# Side-chain substitutions in a minibinder against a glutaredoxin-like protein

A phenylalanine in a loop is the landmark of this site on a glutaredoxin-like protein from Mortierellaceae. Side chains from the second and third helices of a 94-residue minibinder gather around it.

Target sequence: MSVLPRLTLFTKANCGLCTTAKEALTRVQAKVPFELDEIDIYATPENVNYQKYMFDVPVVEMNGRVAMMHRVDQSKLIEILQSEQFKDIPLGQHNHEASK

Starting binder sequence: HLTRRSVERVFKQYLELENLVKEAERAGVSKDIIDYNEGRLESYKSEFKEFEAFLNGKASRSEAHYMNVLRNMKIDIAEDKEMLRREIIKALNQ

Computed backbone of the complex, before any changes:
């Protein structure tokens, strides 16, 4: 088919929410196809740009934009993935959290 | 130097933020804001495990790394508290 959406999950060590988020992403992936990259924000010290999420992990990015953080809302993610053909990504958690 | 005293000072700020989130919930601050701040609290908590490992000589990262994380945490916790205080005031005026 066409190119799959690519999501990036940003994580760090000792992060229980990160583990839970990865499990949730796996469950969504069983229903809606997408590709997933996982990045530990501290794994490469020279990549300081990833450390912008230092206190927001887990963070899910799609198309270079934060789709959600802290927790994965599976229903909302499915909605976002199914609406990928539209320009606007539904609001929700992102605007309140990104204002920081 | 990353010292136990410096980590404890920031941990007090974390506890103050934790209490402020409870106050915000009681004041009727929106669920989205509460959920965001609870996620921040969990992220801060995970870093204190790393600080403890460093203080016990068991960490794999440099002192410079942990000092940078602690410094940023102190700044971010202060900002989170200020933002949340504003939200509490808004909620009480509704």
């Amino acid at each position: 088919m066409s190119v799959l959406p690519r999501l990036t999950l940003f994580t760090k060590a000792n992060c229980g929410l990160c583990t839970t988020a990865k499990e949730a992403l796996t469950r969504v992936q069983a229903k809606v196809p997408f590709e997933l990259d996982e990045i530990d924000i501290y794994a490469t010290p020279e990549n300081v740009n990833y450390q912008k999420y230092m206190f927001d992990v887990p963070v899910v990015e799609m198309n270079g934009r934060v789709a959600m953080m802290h927790r994965v809302d599976q229903s909302k993610l499915i909605e976002i993935l199914q609406s990928e053909q539209f320009k606007d990504i539904p609001l929700g958690q992102h605007n309140h959290e990104a204002s920081k | 130097h990353l010292t136990r005293r410096s980590v404890e000072r920031v941990f007090k700020q974390y506890l103050e933020l934790e209490n402020l989130v409870k106050e915000a919930e009681r004041a009727g601050v929106s669920k989205d804001i509460i959920d965001y701040n609870e996620g921040r609290l969990e992220s801060y908590k995970s870093e204190f495990k790393e600080f403890e490992a460093f203080l016990n000589g068991k960490a794999s990262r440099s002192e410079a790394h942990y000092m940078n994380v602690l410094r940023n945490m102190k700044i971010d916790i202060a900002e989170d508290k200020e933002m949340l205080r504003r939200e509490i005031i808004k909620a009480l005026n509704q």

All structures and binding outcomes here come from computation, and none has been measured.

The phenylalanine is target F55, and the surrounding surface includes the aromatic Y42 and the charged K12 and D56. Each round makes one substitution in the working design, the best binder so far, and is judged against it.

## Round 1: Y36F

Y36F, on helix 2, gives much lower predicted affinity. The tyrosine rests against target M69 and H70. Phenylalanine lacks only the hydroxyl, yet the variant cannot be placed reliably on the target. The packing contacts do not explain so large an effect. Y36 stays.

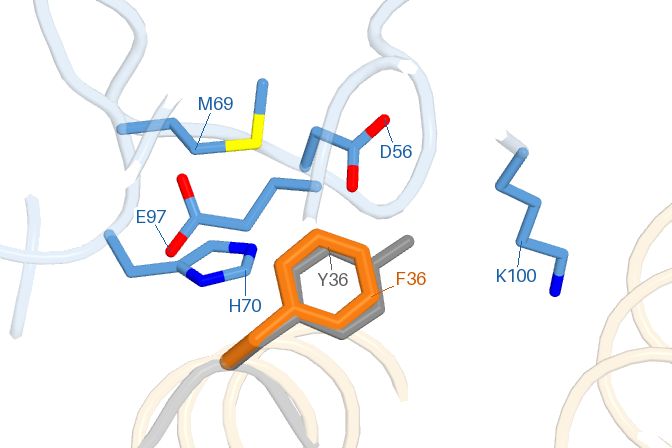
Y36F overlaid on the earlier pose near target D56, M69 and H70, with the old side chain in gray, the new one in orange and target residues in blue. Here and below, any dashes link polar atoms that lie close in one sampled model; the text follows the consensus of the predictions, so the two can differ.

## Round 2: R40M

The calculation strongly disfavors R40M. This helix 2 arginine forms a salt bridge with target D56. Methionine is long and flexible too, but uncharged, so losing the ion pair is a likely cause, although the variant's own contacts are uncertain. R40 is kept.

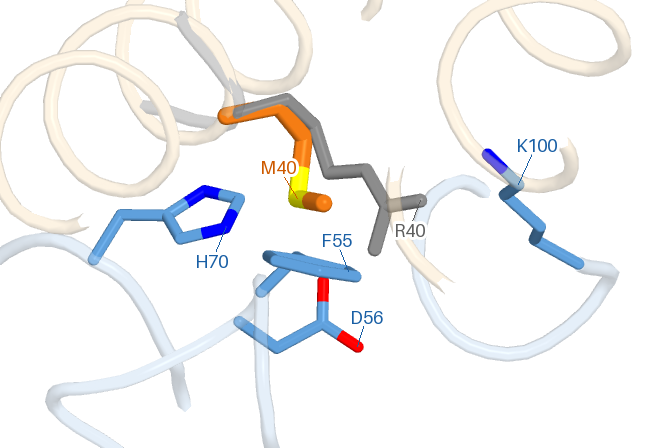
R40M superimposed on the earlier pose, with target F55, D56 and H70.

## Round 3: H65R

H65R is expected to hurt considerably. From helix 3, the histidine lies against target Y42, whereas the arginine variant has no dependable binding geometry. A compact ring may suit that tyrosine better than a long, charged chain does. The histidine remains.

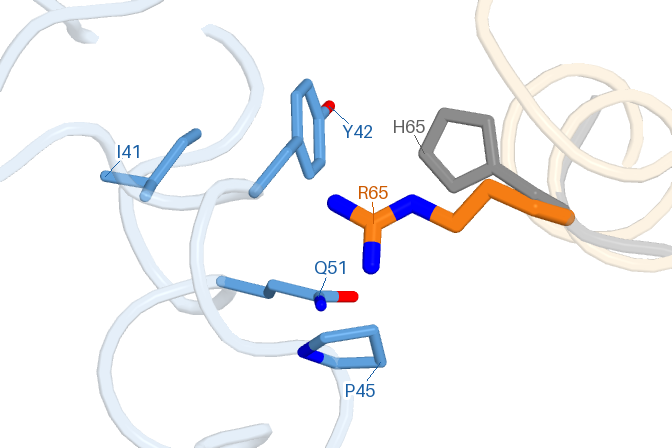
H65R laid over the earlier pose beside target I41, Y42 and Q51.

## Round 4: E47Y

With E47Y, predicted affinity is much higher. The helix 2 glutamate makes a salt bridge with target K12 and a hydrogen bond to target Y42. Tyrosine still touches K12 and bonds to Y42, but also packs against target Y42, M54 and F55 and hydrogen bonds to the M54 backbone. Nearby, binder S43 loses its hydrogen bonds to K12, while binder E50 gains a salt bridge with that lysine.

The gain plausibly comes from a ring that fills a largely nonpolar space while its hydroxyl finds polar partners. Y47 enters the working design.

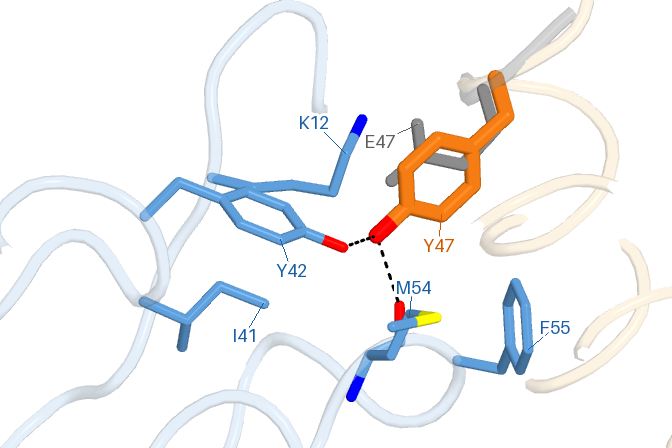
E47Y among target K12, Y42, M54 and F55.

## Round 5: S46T

S46T leaves predicted affinity essentially unchanged. Serine and threonine both offer a hydroxyl from helix 2, and each hydrogen bonds to target K12. Binder R40 picks up packing against target D56, with no evident benefit. The substitution is not carried forward.

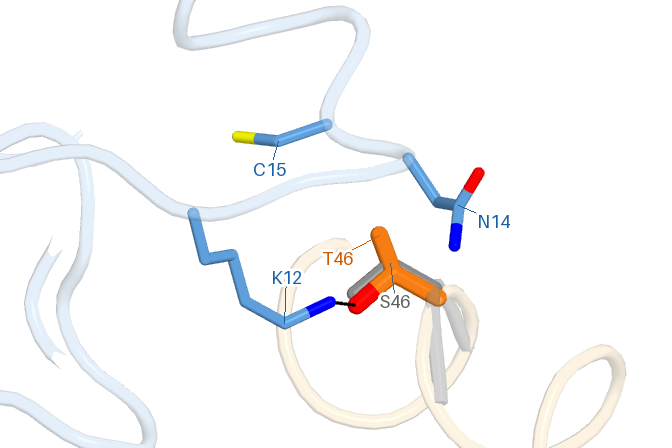
S46T next to target K12, N14 and C15.

## Round 6: S43W

Predicted affinity falls sharply with S43W. In the working design, this helix 2 serine sits against target F55 and hydrogen bonds to its backbone. No convincing complex emerges with tryptophan, which is probably too bulky for a spot so near the target's main chain. The variant is set aside.

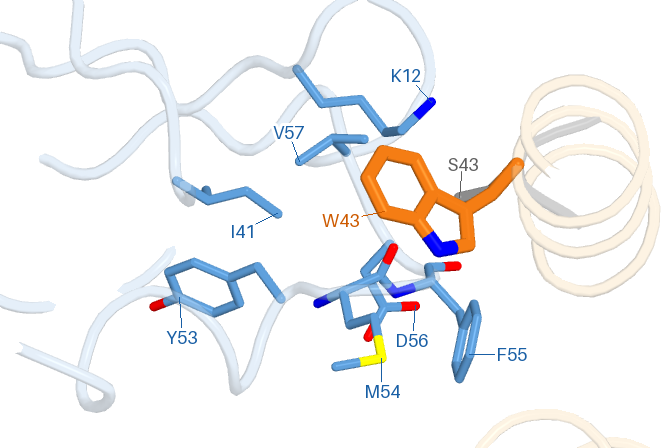
S43W overlaid on the earlier pose, with target M54, F55, D56 and V57.

## Round 7: S43Q

S43Q is heavily disfavored by the calculation. Glutamine could in principle replace serine's hydrogen bond to the target F55 backbone, but the model cannot settle how this variant binds. Polarity alone seems insufficient, perhaps because the amide sits too far out from the helix. The working design is unchanged.

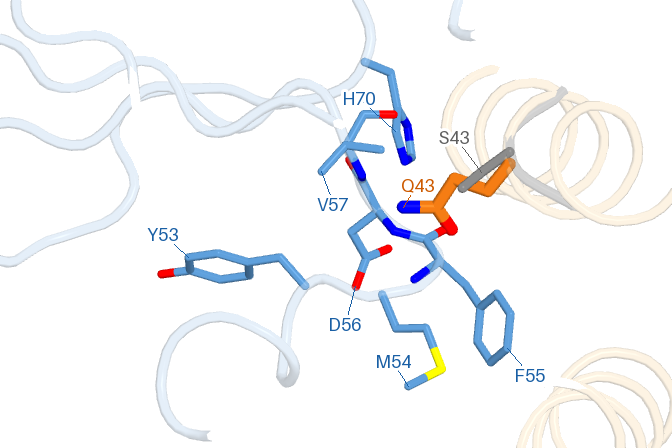
S43Q placed on the earlier pose near target M54, F55, D56 and V57.

## Round 8: M73V

For M73V, predicted affinity is far lower. The methionine reaches from helix 3 to target F55, and its flexible, sulfur-bearing chain is a good partner for an aromatic ring. The valine variant's placement is doubtful, but a short, branched side chain may fall short of the ring, and it also suits a helix less well. M73 is retained.

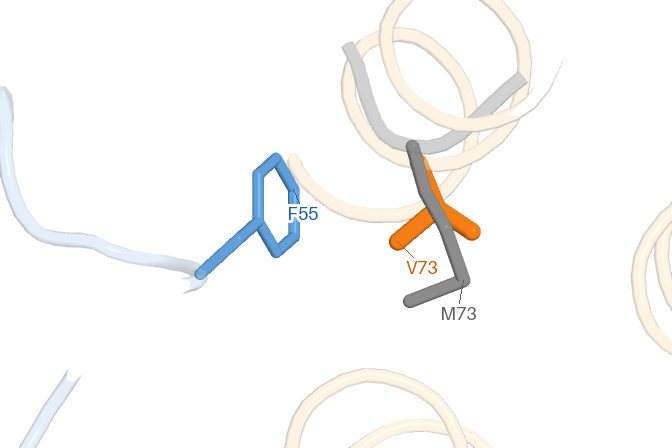
M73V beside target F55.

## Round 9: S43F

S43F is expected to hurt binding badly. A phenyl ring might seem a natural neighbor for target F55, but it has no polar group to take over serine's bond to the backbone there. The variant yields no trustworthy arrangement, and crowding is a plausible reason. It is not adopted.

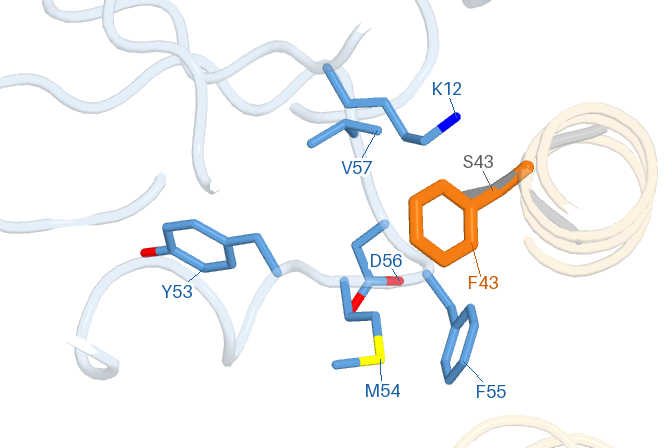
S43F superimposed on the earlier pose among target K12, M54, F55 and D56.

## Round 10: Y47M

Y47M lowers predicted affinity by a wide margin. The tyrosine combines packing against target K12, Y42, M54 and F55 with hydrogen bonds to Y42 and the M54 backbone. Methionine, whose contacts cannot be assigned with confidence, has neither ring nor hydroxyl, suggesting that hydrophobicity alone is not enough. Y47 stays.

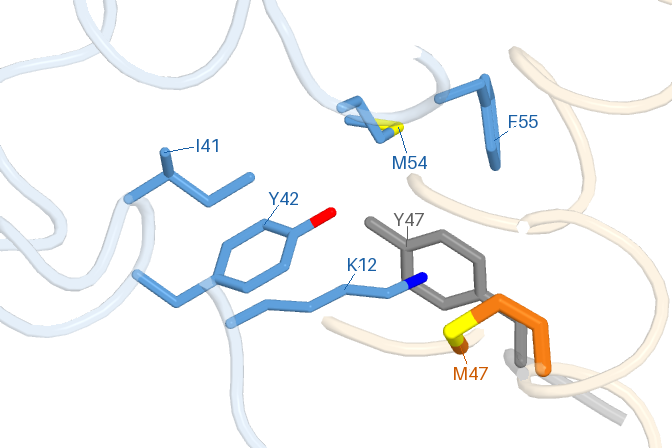
Y47M with target K12, Y42, M54 and F55.

## Round 11: R40V

The calculation comes down strongly against R40V. Valine has neither the reach nor the charge for arginine's salt bridge with target D56, and the binding mode becomes uncertain. A long and a short neutral replacement have now both fared poorly, which points to the charge. Arginine remains.

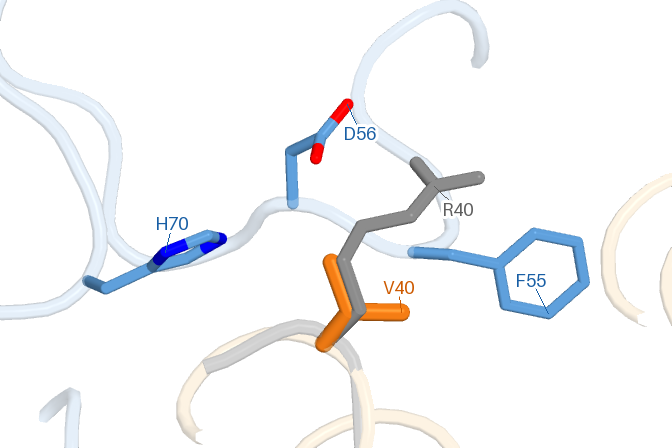
R40V laid over the earlier pose near target F55, D56 and H70.

## Round 12: S46D

S46D is expected to help. Where serine hydrogen bonds to target K12, aspartate bonds to the backbone of target G16, and binder E50 loses its hydrogen bond to target N14. G16 lies where a loop gives way to a helix. Backbone NH groups are often exposed at such places and welcome a carboxylate, which may explain why the exchange pays. D46 joins Y47 in the working design.

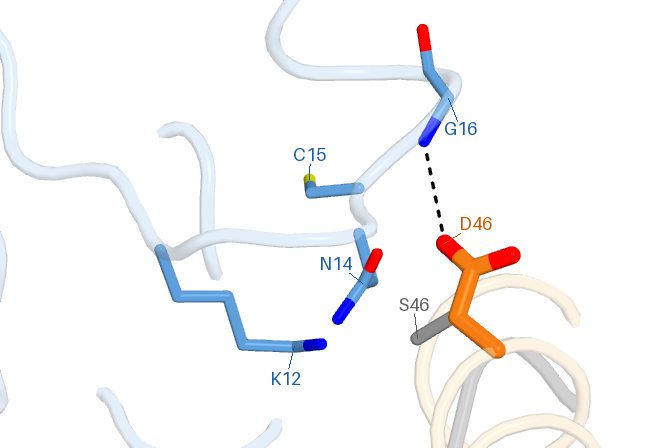
S46D near target K12, N14, C15 and G16, with the previous binder laid onto the new pose.

## Round 13: D35L

The calculation is indifferent to D35L. On helix 2, aspartate and leucine alike only graze target H70, so the added hydrophobic surface probably has little to cover. D35 is kept.

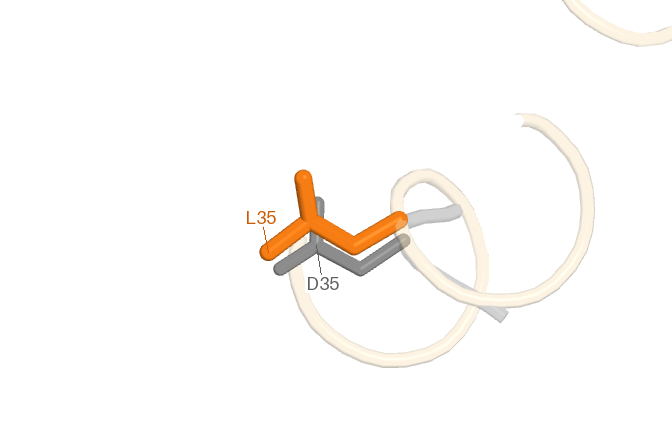
D35L, with no target residue near enough to be drawn.

## Round 14: N68R

Predicted affinity holds about level with N68R. The helix 3 asparagine brushes target Q51 and M54, and arginine makes similarly faint contact with target Y42 and Q51. The extra length and charge appear to find no firm partner, and N68 stays.

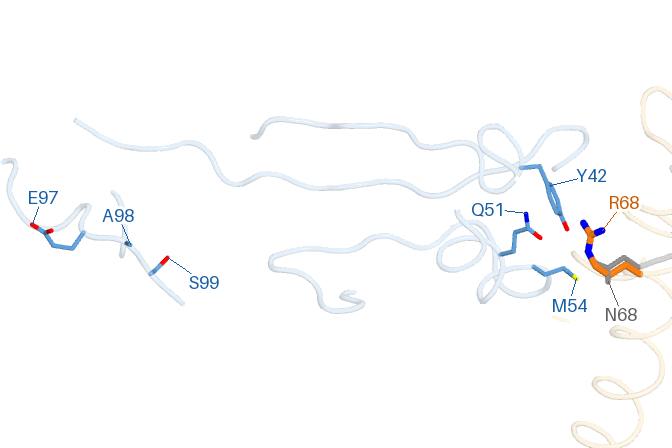
N68R alongside target Y42, Q51 and M54.

## Round 15: D32M

D32M is expected neither to help nor to hurt. Neither side chain makes lasting contact with the target from this helix 2 position, which fits the neutral result. The aspartate is left in place.

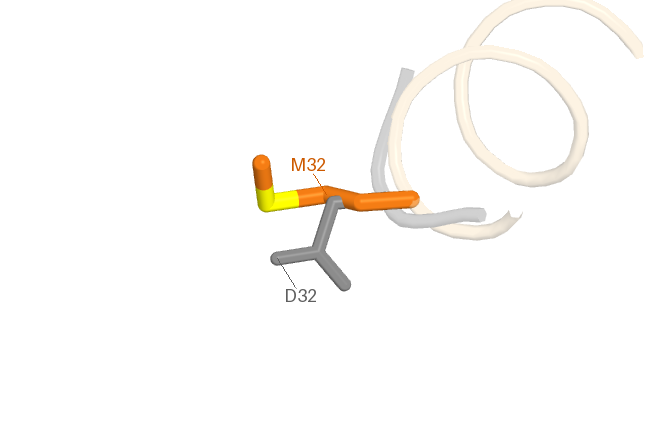
D32M, with no target residue within drawing distance.

## Round 16: S43N

S43N is favored by the calculation. Serine touches target F55 and bonds to its backbone. Asparagine packs along target F55, D56 and V57 and hydrogen bonds to the backbones of D56 and V57. Binder R40 also gains packing against D56.

An amide can both donate and accept hydrogen bonds, so it complements exposed main chain. Glutamine has the same group one methylene farther out and is disfavored, as are the large aromatics, so length seems to matter as well as chemistry. Those variants were made before S46D, however, so the comparison is not exact. N43 is carried forward.

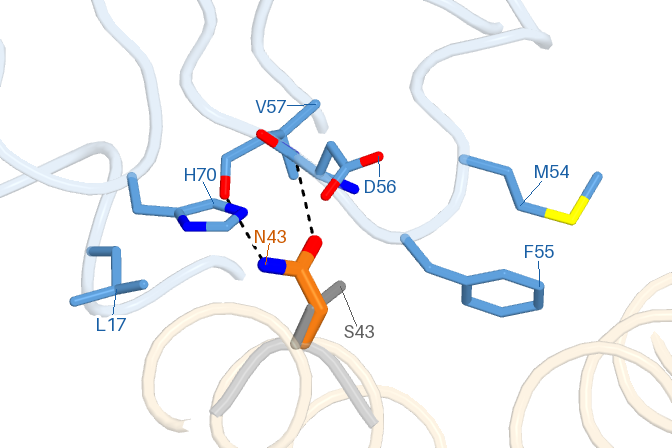
S43N against target F55, D56 and V57.

## Round 17: E42N

E42N makes little difference to predicted affinity. Glutamate and asparagine both lean on target L17 from helix 2, suggesting that this contact does not need the charge. The binder keeps E42.

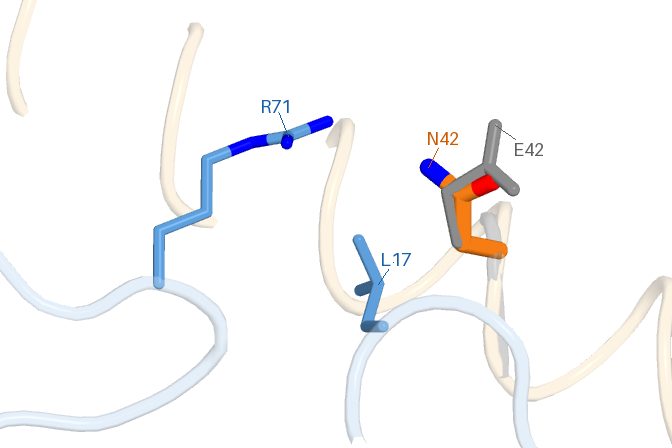
E42N near target L17 and R71.

## Round 18: R61Q

With R61Q, predicted affinity is about the same. The arginine, in a binder loop, packs against target Y42, which glutamine scarcely reaches. That contact apparently contributes little. R61 remains.

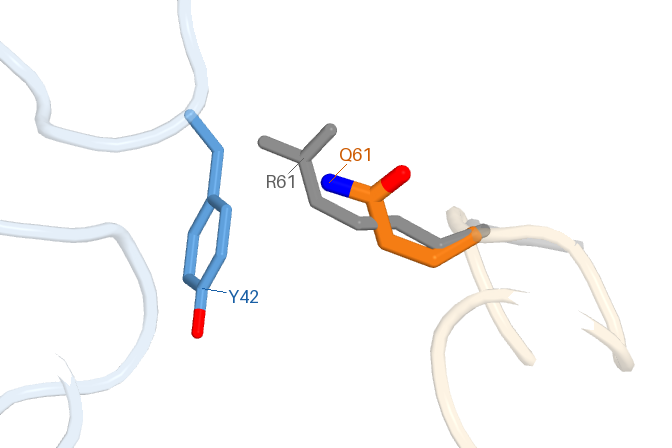
R61Q beside target Y42, with the previous binder laid onto the new pose.

## The resulting design: S43N+S46D+E47Y

The best design overall is S43N+S46D+E47Y, with all three substitutions on helix 2. Its predicted affinity is much higher than that of the starting binder, and its interface is modelled with confidence.

Final binder sequence: HLTRRSVERVFKQYLELENLVKEAERAGVSKDIIDYNEGRLENYKDYFKEFEAFLNGKASRSEAHYMNVLRNMKIDIAEDKEMLRREIIKALNQ

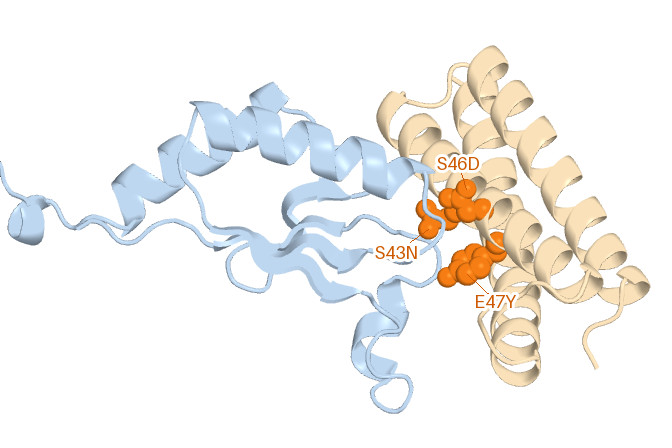
The whole complex, with the target in pale blue, the binder in pale orange and the side chains of S43N+S46D+E47Y as orange spheres.

## What this target wants from a binder

The predictions favor a binder that surrounds target F55 and hydrogen bonds to the target's backbone. The largest gain comes from tyrosine at binder position 47, which combines ring packing with polar bonds and is preferred to glutamate or methionine. Position 43 does best with asparagine's short amide against the target D56 and V57 backbone, and position 46 with aspartate facing the target G16 backbone.

Around these, the calculation favors keeping binder R40 as a positive partner for target D56, binder M73 against target F55, binder H65 against target Y42, and binder Y36 against target M69 and H70. The last three preferences each rest on a single alternative.

The substitutions predicted to be most harmful are glutamine or large aromatics at binder position 43, methionine at 47, nonpolar residues at 40, valine at 73, arginine at 65 and even the conservative phenylalanine at 36. Those tried at binder positions 32, 35, 42, 61 and 68, on or beyond the edge of the interface, leave predicted affinity about where it is.